# Designing a nanobody against a basic, tyrosine-lined patch on pantoate–beta-alanine ligase

The chemical problem here is a mixed surface. The target, a pantoate–beta-alanine ligase (AMP-forming) from an unclassified Acidobacteriota, presents positive charge from Arg17, Lys100 and Arg102 right beside the ring of Tyr20. A short way off lies a greasier area formed by Tyr71, Phe80 and Leu93, with the acidic Glu73 at its edge. A binder has to satisfy charge and bury nonpolar surface within a few residues of each other. Everything below, structures and binding outcomes alike, was computed; none of it is an experimental finding.

Target sequence: MVCPPVREADGLALSSRNVYLNAEERKAAIVLYRALEATRSELAAGVRDALQLQAVLQRTLGAERRARVDYAEVVDAESFEPVMRVSKPCYVLLAVFIGKTRLIDNLYIEPQSPGSEDLVFHF

The binder is a nanobody of 121 residues, numbered sequentially along the chain rather than by an antibody scheme.

Starting nanobody: QVQLVESGGGLVQAGGSLRLSCAASGFTSSNYDTAWYRQAPGKEREWVAAINSNGDLIRYADSVKGRFTISRDNAKNTVYLQMNSLKPEDTAVYYCNVDKDVGPYSEKEYWGQGTQVTVSA

This is the structural model for those sequences.
């Protein structure tokens, strides 16, 4: 059961866990949203290879010293199994520790119509 | 099914103390984060205090620091809010909120029904 999150103005997913973040951690937590944006940008540019998308996720998340990745995957929306290529509905799923706080986020991706190469993104 | 039951509210004079309890049932483990919120009449619900599952991360709203203490007893699946030096401004319905990982990429939020705290001048 993965729903698009409600977001603060800077993109941070709204969560009861956000209260644990101090000021520095609150700034760092935006990296989850940035990783999703970076992945969407690659998909919009035509990238479909999951290894390339995972590299973007890891590079973006790794640029934030306060972030430790627990889970970052591109998965099929029905099976939740990692995909090799984005072609059917899928999620980008994140779980990242910011300090001691585990935050989650997601991006839902689906073809504009069945079989279409055009994608719709749901933050 | 998961249930959260707040208790310990009541009427107290300013300067007094109350201890609220949030008893959780239906969880298979104590691996969940707990927070207290409150809502006064005509106001938005505001966060008060939070404690993570391990008990090693505790946060307080500025308005209650030094007066309120959050703690947990995992053997009883219960989180407490000790409220000292109570002020009329602390009058509100107090709600327990639990956030629990339900998978590697998902979490679920639970709320209690609330307990009334009234602080008279």
């Amino acid at each position: 059961m993965v729903c698009p999150p409600v977001r603060e103005a800077d993109g941070l997913a709204l969560s009861s866990r956000n209260v644990y973040l101090n000021a520095e951690e609150r700034k760092a937590a935006i990296v989850l949203y940035r990783a999703l944006e970076a992945t969407r940008s690659e998909l919009a540019a035509g990238v479909r290879d999951a290894l390339q998308l995972q590299a973007v996720l890891q590079r973006t998340l790794g640029a934030e010293r306060r972030a430790r990745v627990d889970y970052a995957e591109v998965v099929d929306a029905e099976s939740f199994e990692p995909v090799m290529r984005v072609s059917k509905p899928c999620y980008v799923l994140l779980a990242v520790f910011i300090g001691k706080t585990r935050l989650i986020d997601n991006l839902y991706i689906e073809p504009q119509s069945p079989g279409s190469e055009d994608l719709v993104f749901h933050f | 099914q998961v249930q959260l039951v707040e208790s310990g509210g009541g009427l107290v004079q300013a300067g007094g103390s109350l201890r609220l309890s949030c008893a959780a049932s239906g969880f298979t483990s104590s691996n969940y984060d707990t927070a207290w919120y409150r809502q006064a009449p005509g106001k938005e619900r505001e966060w008060v205090a939070a404690i993570n599952s391990n008990g090693d991360l505790i946060r307080y709203a500025d308005s209650v620091k030094g007066r309120f203490t959050i703690s947990r007893d995992n053997a009883k699946n219960t989180v407490y809010l000790q409220m000292n030096s109570l002020k009329p401004e602390d009058t509100a319905v107090y709600y327990c909120n639990v956030d629990k990982d339900v998978g590697p990429y998902s979490e679920k939020e639970y709320w209690g029904q609330g307990t009334q705290v009234t602080v008279s001048a």

In the starting model, CDR1 and CDR2 sat mostly around the target's Tyr20, while CDR3 ran across Arg17 and Arg102 and put Tyr105 into the greasy area. Each step below made its change on the best design so far, which at first was this starting nanobody.

## CDR3 and CDR1 around Arg17

Step 1 was p.Glu107Gln, in CDR3. Versus the best design so far, predicted binding was a tie, so the starting design stayed in place. Glu107 had hydrogen-bonded to the target's Ser15, formed a salt bridge with Arg17 and packed on Arg17 and Ile104. Gln107 kept only the packing. New hydrogen bonds appeared nearby, including one from the binder's Tyr105 to Glu73, and these may have made up for the lost charge pairing.

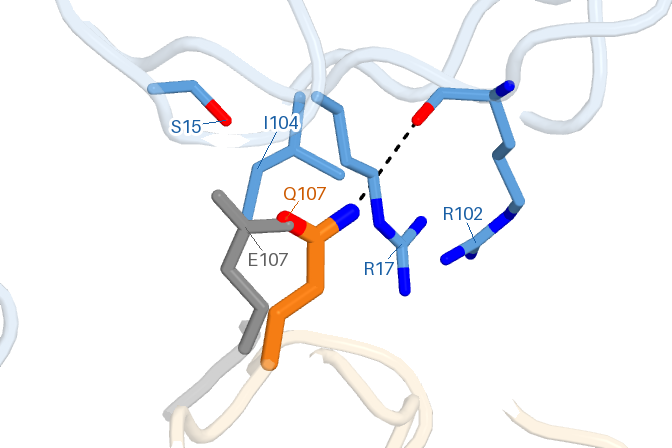
Close-up of p.Glu107Gln, with the old side chain in gray, the new one in orange and target residues Ser15, Arg17, Arg102 and Ile104 in blue. Each close-up shows one of several predicted models, with close polar atoms joined by dashes; the description keeps to bonds found in a majority of the models.

Step 2 combined p.Asp99Gly/p.Glu107Gly, both in CDR3. Predicted target affinity versus the best design so far: much lower, and the change was dropped. Asp99 had hydrogen-bonded to Ser16 and formed a salt bridge with Arg17, on which it also packed; Glu107 had made the contacts described in step 1. Neither glycine could be placed with confidence. Glycine has no side chain to replace any of this, which probably contributed, but the two mutations cannot be told apart here.

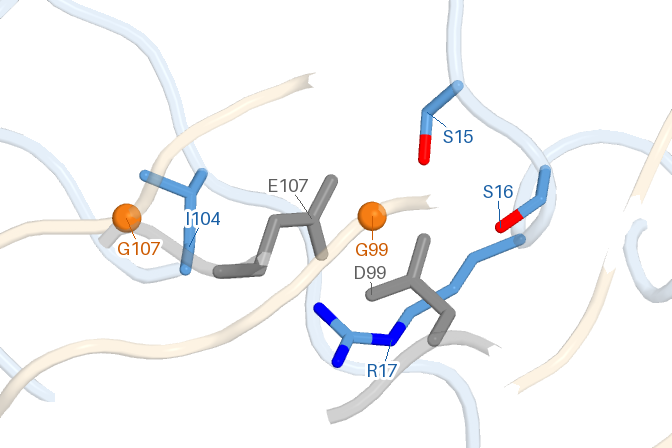
Close-up of p.Asp99Gly/p.Glu107Gly, with target residues Ser15, Ser16, Arg17 and Ile104.

Step 3 was p.Asp99Ser. The model gave reason to expect binding neither stronger nor weaker, and the starting design was kept. Ser99 lost the salt bridge and the packing on Arg17 but held on to the hydrogen bond with Ser16. The binder's Arg59 also gained a hydrogen bond to the backbone of the target's Leu21. The likely reading is that a small polar group was enough at this position, even without the charge.

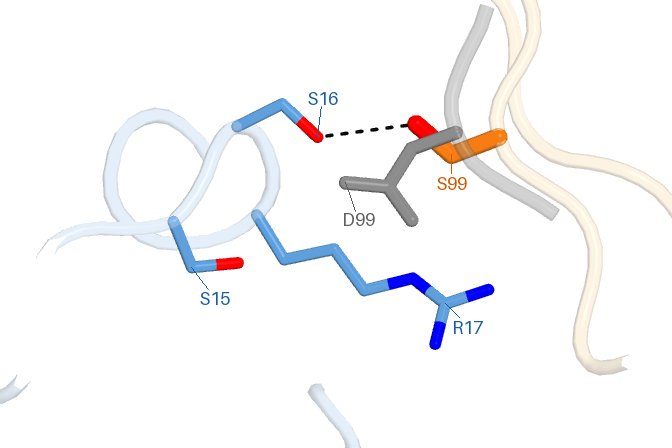
Close-up of p.Asp99Ser, with target residues Ser15, Ser16 and Arg17.

Step 4 moved to CDR1 with p.Asp33Thr. With it introduced, the predicted affinity of the binder for the target fell sharply, so it was not carried forward. Asp33 had paired its charge with Arg17 and packed on Tyr20, whereas the model gave no reliable placement for Thr33. Threonine is small and uncharged, so it probably had little to offer Arg17 in place of the salt bridge.

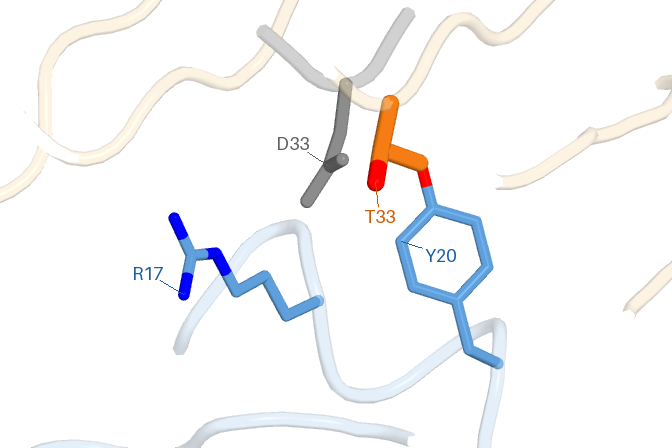
Close-up of p.Asp33Thr, with target residues Arg17 and Tyr20.

## The CDR3 tip and the CDR2 edge

Step 5 combined p.Gly103Ala/p.Tyr105Glu at the tip of CDR3. Against the target, the pair made for a much worse binder in the prediction, and the starting design remained the best so far. Gly103 had made only light contact with Arg102, but Tyr105 had packed on Val2, Tyr71, Phe80 and Leu93. Neither new residue was modelled with a dependable position. A charged glutamate is a poor match for that largely nonpolar group, which may explain much of the loss, though the alanine was never tested alone.

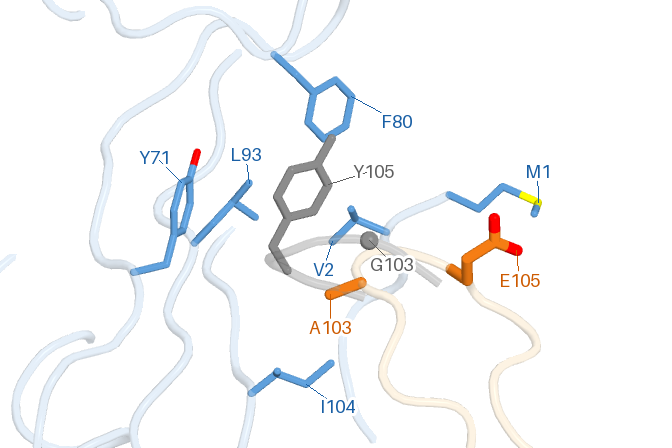
Close-up of p.Gly103Ala/p.Tyr105Glu, laid onto the earlier design's pose, with target residues including Val2, Tyr71, Phe80 and Leu93.

Step 6 tried p.Asn97Ser/p.Lys100Arg, also in CDR3; binding to the target dropped, per model, and the pair was set aside. Both original residues sat at the fringe: Asn97 grazed Ser16 and Lys100 grazed Arg17. Ser97 had no lasting contact, while Arg100 touched Arg17 as lightly as the lysine had. The binder's Asp99 also lost its salt bridge with Arg17, but p.Asp99Ser had lost that same bridge and tied, so the contacts do not fully explain this drop.

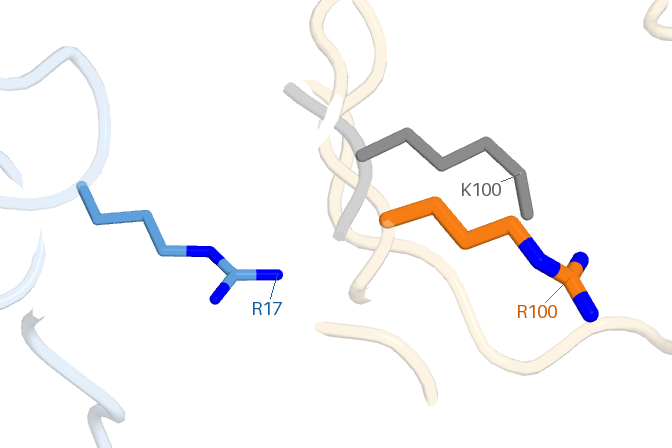
Close-up of p.Lys100Arg, with target residue Arg17.

Step 7 paired CDR2 with CDR3 in p.Ala50Tyr/p.Asn97Thr. Versus the best design so far, predicted binding favored the latter, which therefore stood. Ala50 had packed on the target's Tyr20, and Asn97 had brushed Ser16; the model was unsure where either replacement sat. Tyrosine is far bulkier than alanine and may have been too large for the space beside Tyr20, but the Asn97 change could also have played a part.

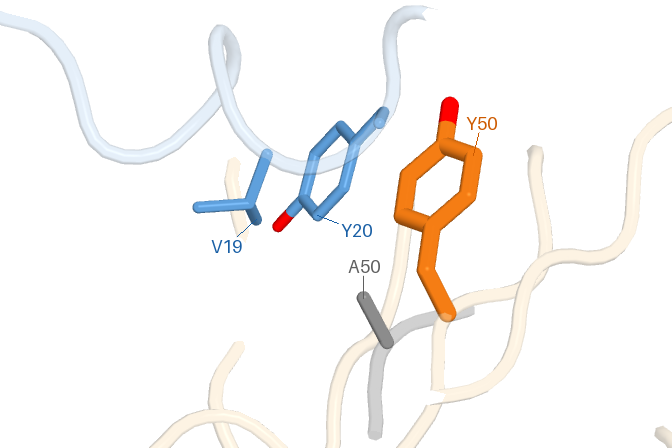
Close-up of p.Ala50Tyr, with target residues Val19 and Tyr20.

Step 8 was p.Thr34Trp, in CDR1. Predicted target affinity versus the best design so far: similar, so nothing was carried forward. Thr34 had met the target through its backbone, which hydrogen-bonded to Tyr20, and Trp34 did the same. Since the side chain was not part of that contact, swapping it probably mattered little. Leu57 of the binder newly packed on Lys100, and Glu109 gained a hydrogen bond to Ser16, without a visible benefit overall.

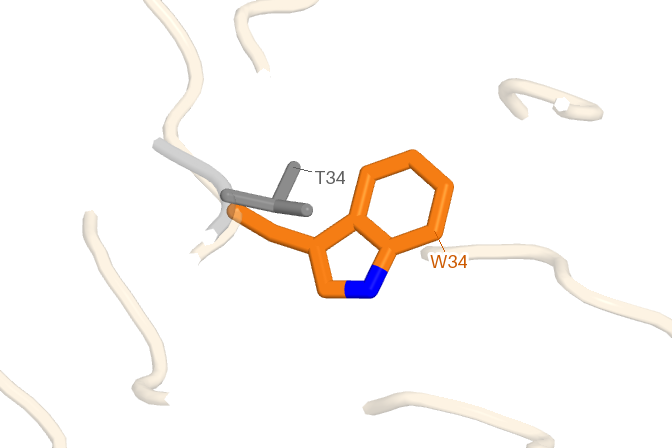
Close-up of p.Thr34Trp, where no target residue is close enough to be drawn.

## CDR2 and CDR3 together

Step 9 combined p.Ala50Val/p.Glu107Gln. There is reason to expect, from the model, that this pair makes binding stronger, and it became the best design so far. Val50 still packed on Tyr20, with a somewhat larger nonpolar side chain than alanine. Gln107 gave up the contacts with Ser15 and the Arg17 salt bridge, kept its packing on Arg17 and Ile104, and hydrogen-bonded to the backbone of Arg102. Two backbone hydrogen bonds to Tyr20, from Thr34 and Ile51, disappeared. Because p.Glu107Gln alone had tied, the valine is a plausible source of the gain, but it was not tested by itself.

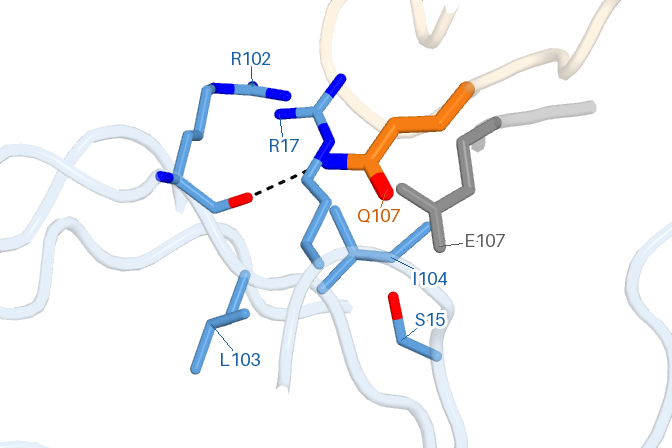
Close-up of p.Glu107Gln as modelled in this pair, with target residues including Ser15, Arg17, Arg102 and Ile104.

Step 10 placed p.Asp99Pro on that new background. With it introduced, the predicted affinity of the binder for the target fell steeply, and the mutation was rejected. Asp99 had again been bonded to Ser16 and paired with Arg17; Pro99 had no trustworthy placement. Proline's side chain cannot hydrogen-bond, so it probably could not stand in for aspartate here as serine had.

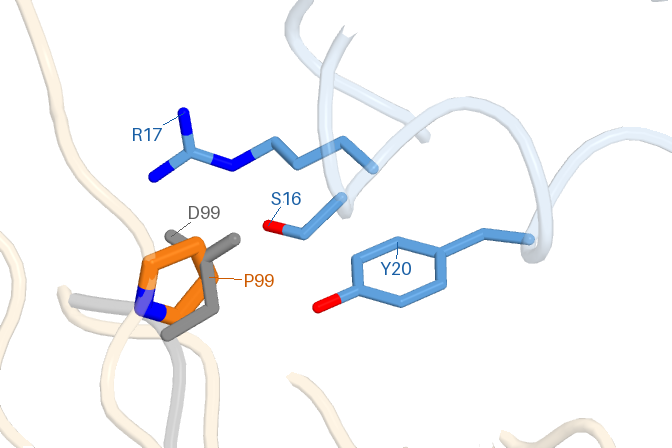
Close-up of p.Asp99Pro, with target residues Ser16, Arg17 and Tyr20.

Step 11 combined p.Asp99Glu/p.Tyr105Trp. Against the target, the pair made for an essentially unchanged binder in the prediction, so the Val50/Gln107 design stayed the best so far. Glu99 kept the hydrogen bond to Ser16 and the packing on Arg17 but lost the salt bridge. Tyr105, which in this background packed only on Leu93, gave way to a tryptophan that packed on Val2, Tyr71, Phe80 and Leu93. That wider contact brought no predicted gain, and the contacts do not say why.

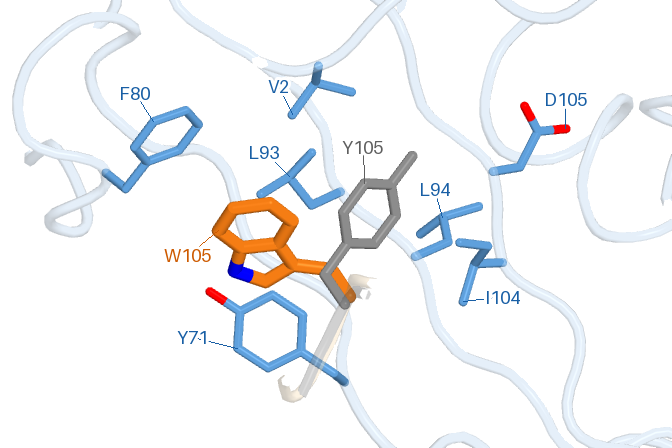
Close-up of p.Tyr105Trp, with target residues including Val2, Tyr71, Phe80 and Leu93.

## CDR3 between Arg17 and Tyr71

Step 12 tried p.Asp99Asn/p.Pro104Arg; binding to the target rose, per model, and the pair joined the best design so far. Asn99 hydrogen-bonded to both Ser16 and Arg17 and still packed on Arg17. Pro104 had offered a backbone hydrogen bond to Arg102, while Arg104 made one to Tyr71, packed on that ring and formed a salt bridge with Glu73. The binder's Tyr105 also gained a hydrogen bond to Glu73. Opposite charges meeting at Glu73 probably helped, but the two mutations were not separated.

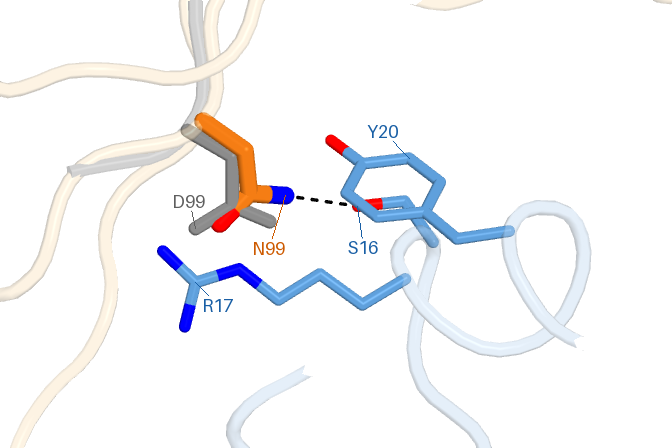
Close-up of p.Asp99Asn, with target residues Ser16, Arg17 and Tyr20.

Step 13 was p.Asp101Gly. Versus the best design so far, the predicted binding advantage lay with the latter, and Asp101 was retained. It had formed salt bridges with both Arg17 and Arg102 and packed on Arg102; Gly101 had no stable contact with the target. Gln107 swapped its hydrogen bond to the Arg102 backbone for one to Arg17. Losing a negative charge between two arginines is the likely cause.

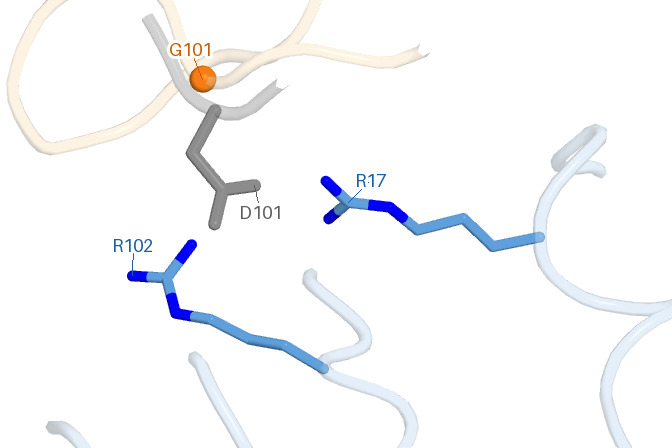
Close-up of p.Asp101Gly, with target residues Arg17 and Arg102.

Step 14 was p.Arg104Glu, at one of the positions changed in step 12. Predicted target affinity versus the best design so far: lower, so Arg104 stayed. Glu104 kept the backbone hydrogen bond to Tyr71 but lost the packing there and the salt bridge with Glu73. Asn99's hydrogen bond to Arg17 and Asp101's packing on Arg102 went too. Placing a negative side chain near the target's own glutamate probably worked against binding.

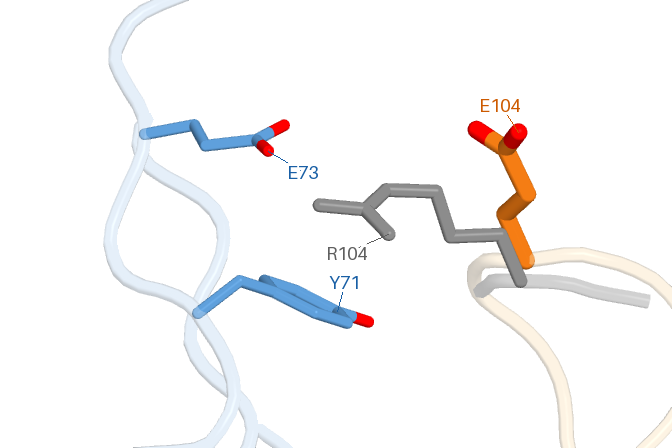
Close-up of p.Arg104Glu, with target residues Tyr71 and Glu73.

## CDR1 at Tyr20

Step 15 returned to CDR1 with p.Asp33Tyr. There is reason to expect, from the model, that it makes binding to the target much stronger, and it was carried forward. Asp33's salt bridge with Arg17 was gone. In its place, Tyr33 packed on Arg17, Tyr20 and Thr101, and its side chain hydrogen-bonded to the backbone of Lys100 and Arg102. Trp47 now packed on Tyr20 as well, while Leu57 no longer did. A large aromatic side chain with a polar hydroxyl probably suited this spot by covering more surface and still hydrogen-bonding.

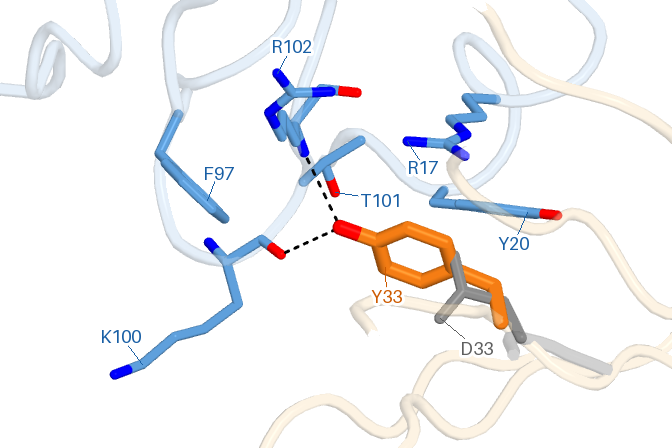
Close-up of p.Asp33Tyr, with target residues including Arg17, Tyr20, Lys100, Thr101 and Arg102.

The overall best design was therefore p.Asp33Tyr/p.Ala50Val/p.Asp99Asn/p.Pro104Arg/p.Glu107Gln, with predicted binding far better than that of the starting nanobody.

Final nanobody: QVQLVESGGGLVQAGGSLRLSCAASGFTSSNYYTAWYRQAPGKEREWVAVINSNGDLIRYADSVKGRFTISRDNAKNTVYLQMNSLKPEDTAVYYCNVNKDVGRYSQKEYWGQGTQVTVSA

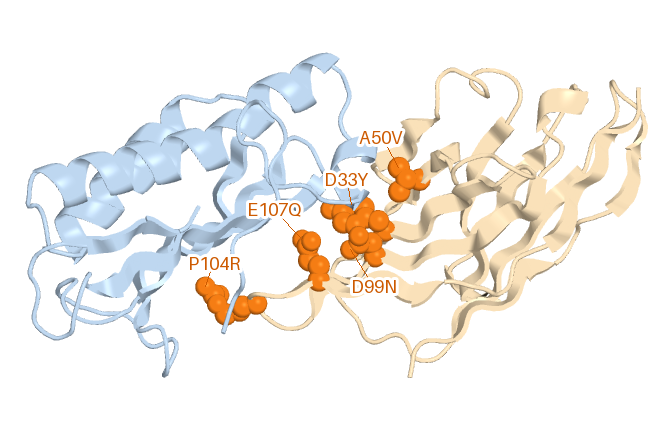
The whole final complex, with the target in pale blue, the binder in pale orange and the side chains that differ from the start as orange spheres.

## What this target wants from a binder

The predictions favor a large aromatic residue at position 33, where tyrosine reached Arg17, Tyr20 and the strand from Lys100 to Arg102; threonine did badly there. Position 50, facing Tyr20, seems to want a modest nonpolar side chain: valine came with a gain and tyrosine with a loss, though each had a partner mutation.

In CDR3, position 99 calls for a polar side chain that can hydrogen-bond to Ser16. Serine alone tied with aspartate, asparagine was part of an improved pair, and proline is best avoided. Position 101 should keep its negative charge between Arg17 and Arg102. Position 104 favors arginine, which pairs with Glu73, over glutamate, which would face it with like charge. An aromatic residue looks right at 105 among Tyr71, Phe80 and Leu93, and a glutamate looks risky, although that loss was shared with a change at 103. At 107, glutamine served about as well as glutamate, while glycine was tried only alongside a second glycine and fared very poorly.

Asp56 with Lys100 and Arg59 with Glu25 also form salt bridges in the final model. Neither binder residue was varied, so keeping them is a cautious default rather than a tested lesson.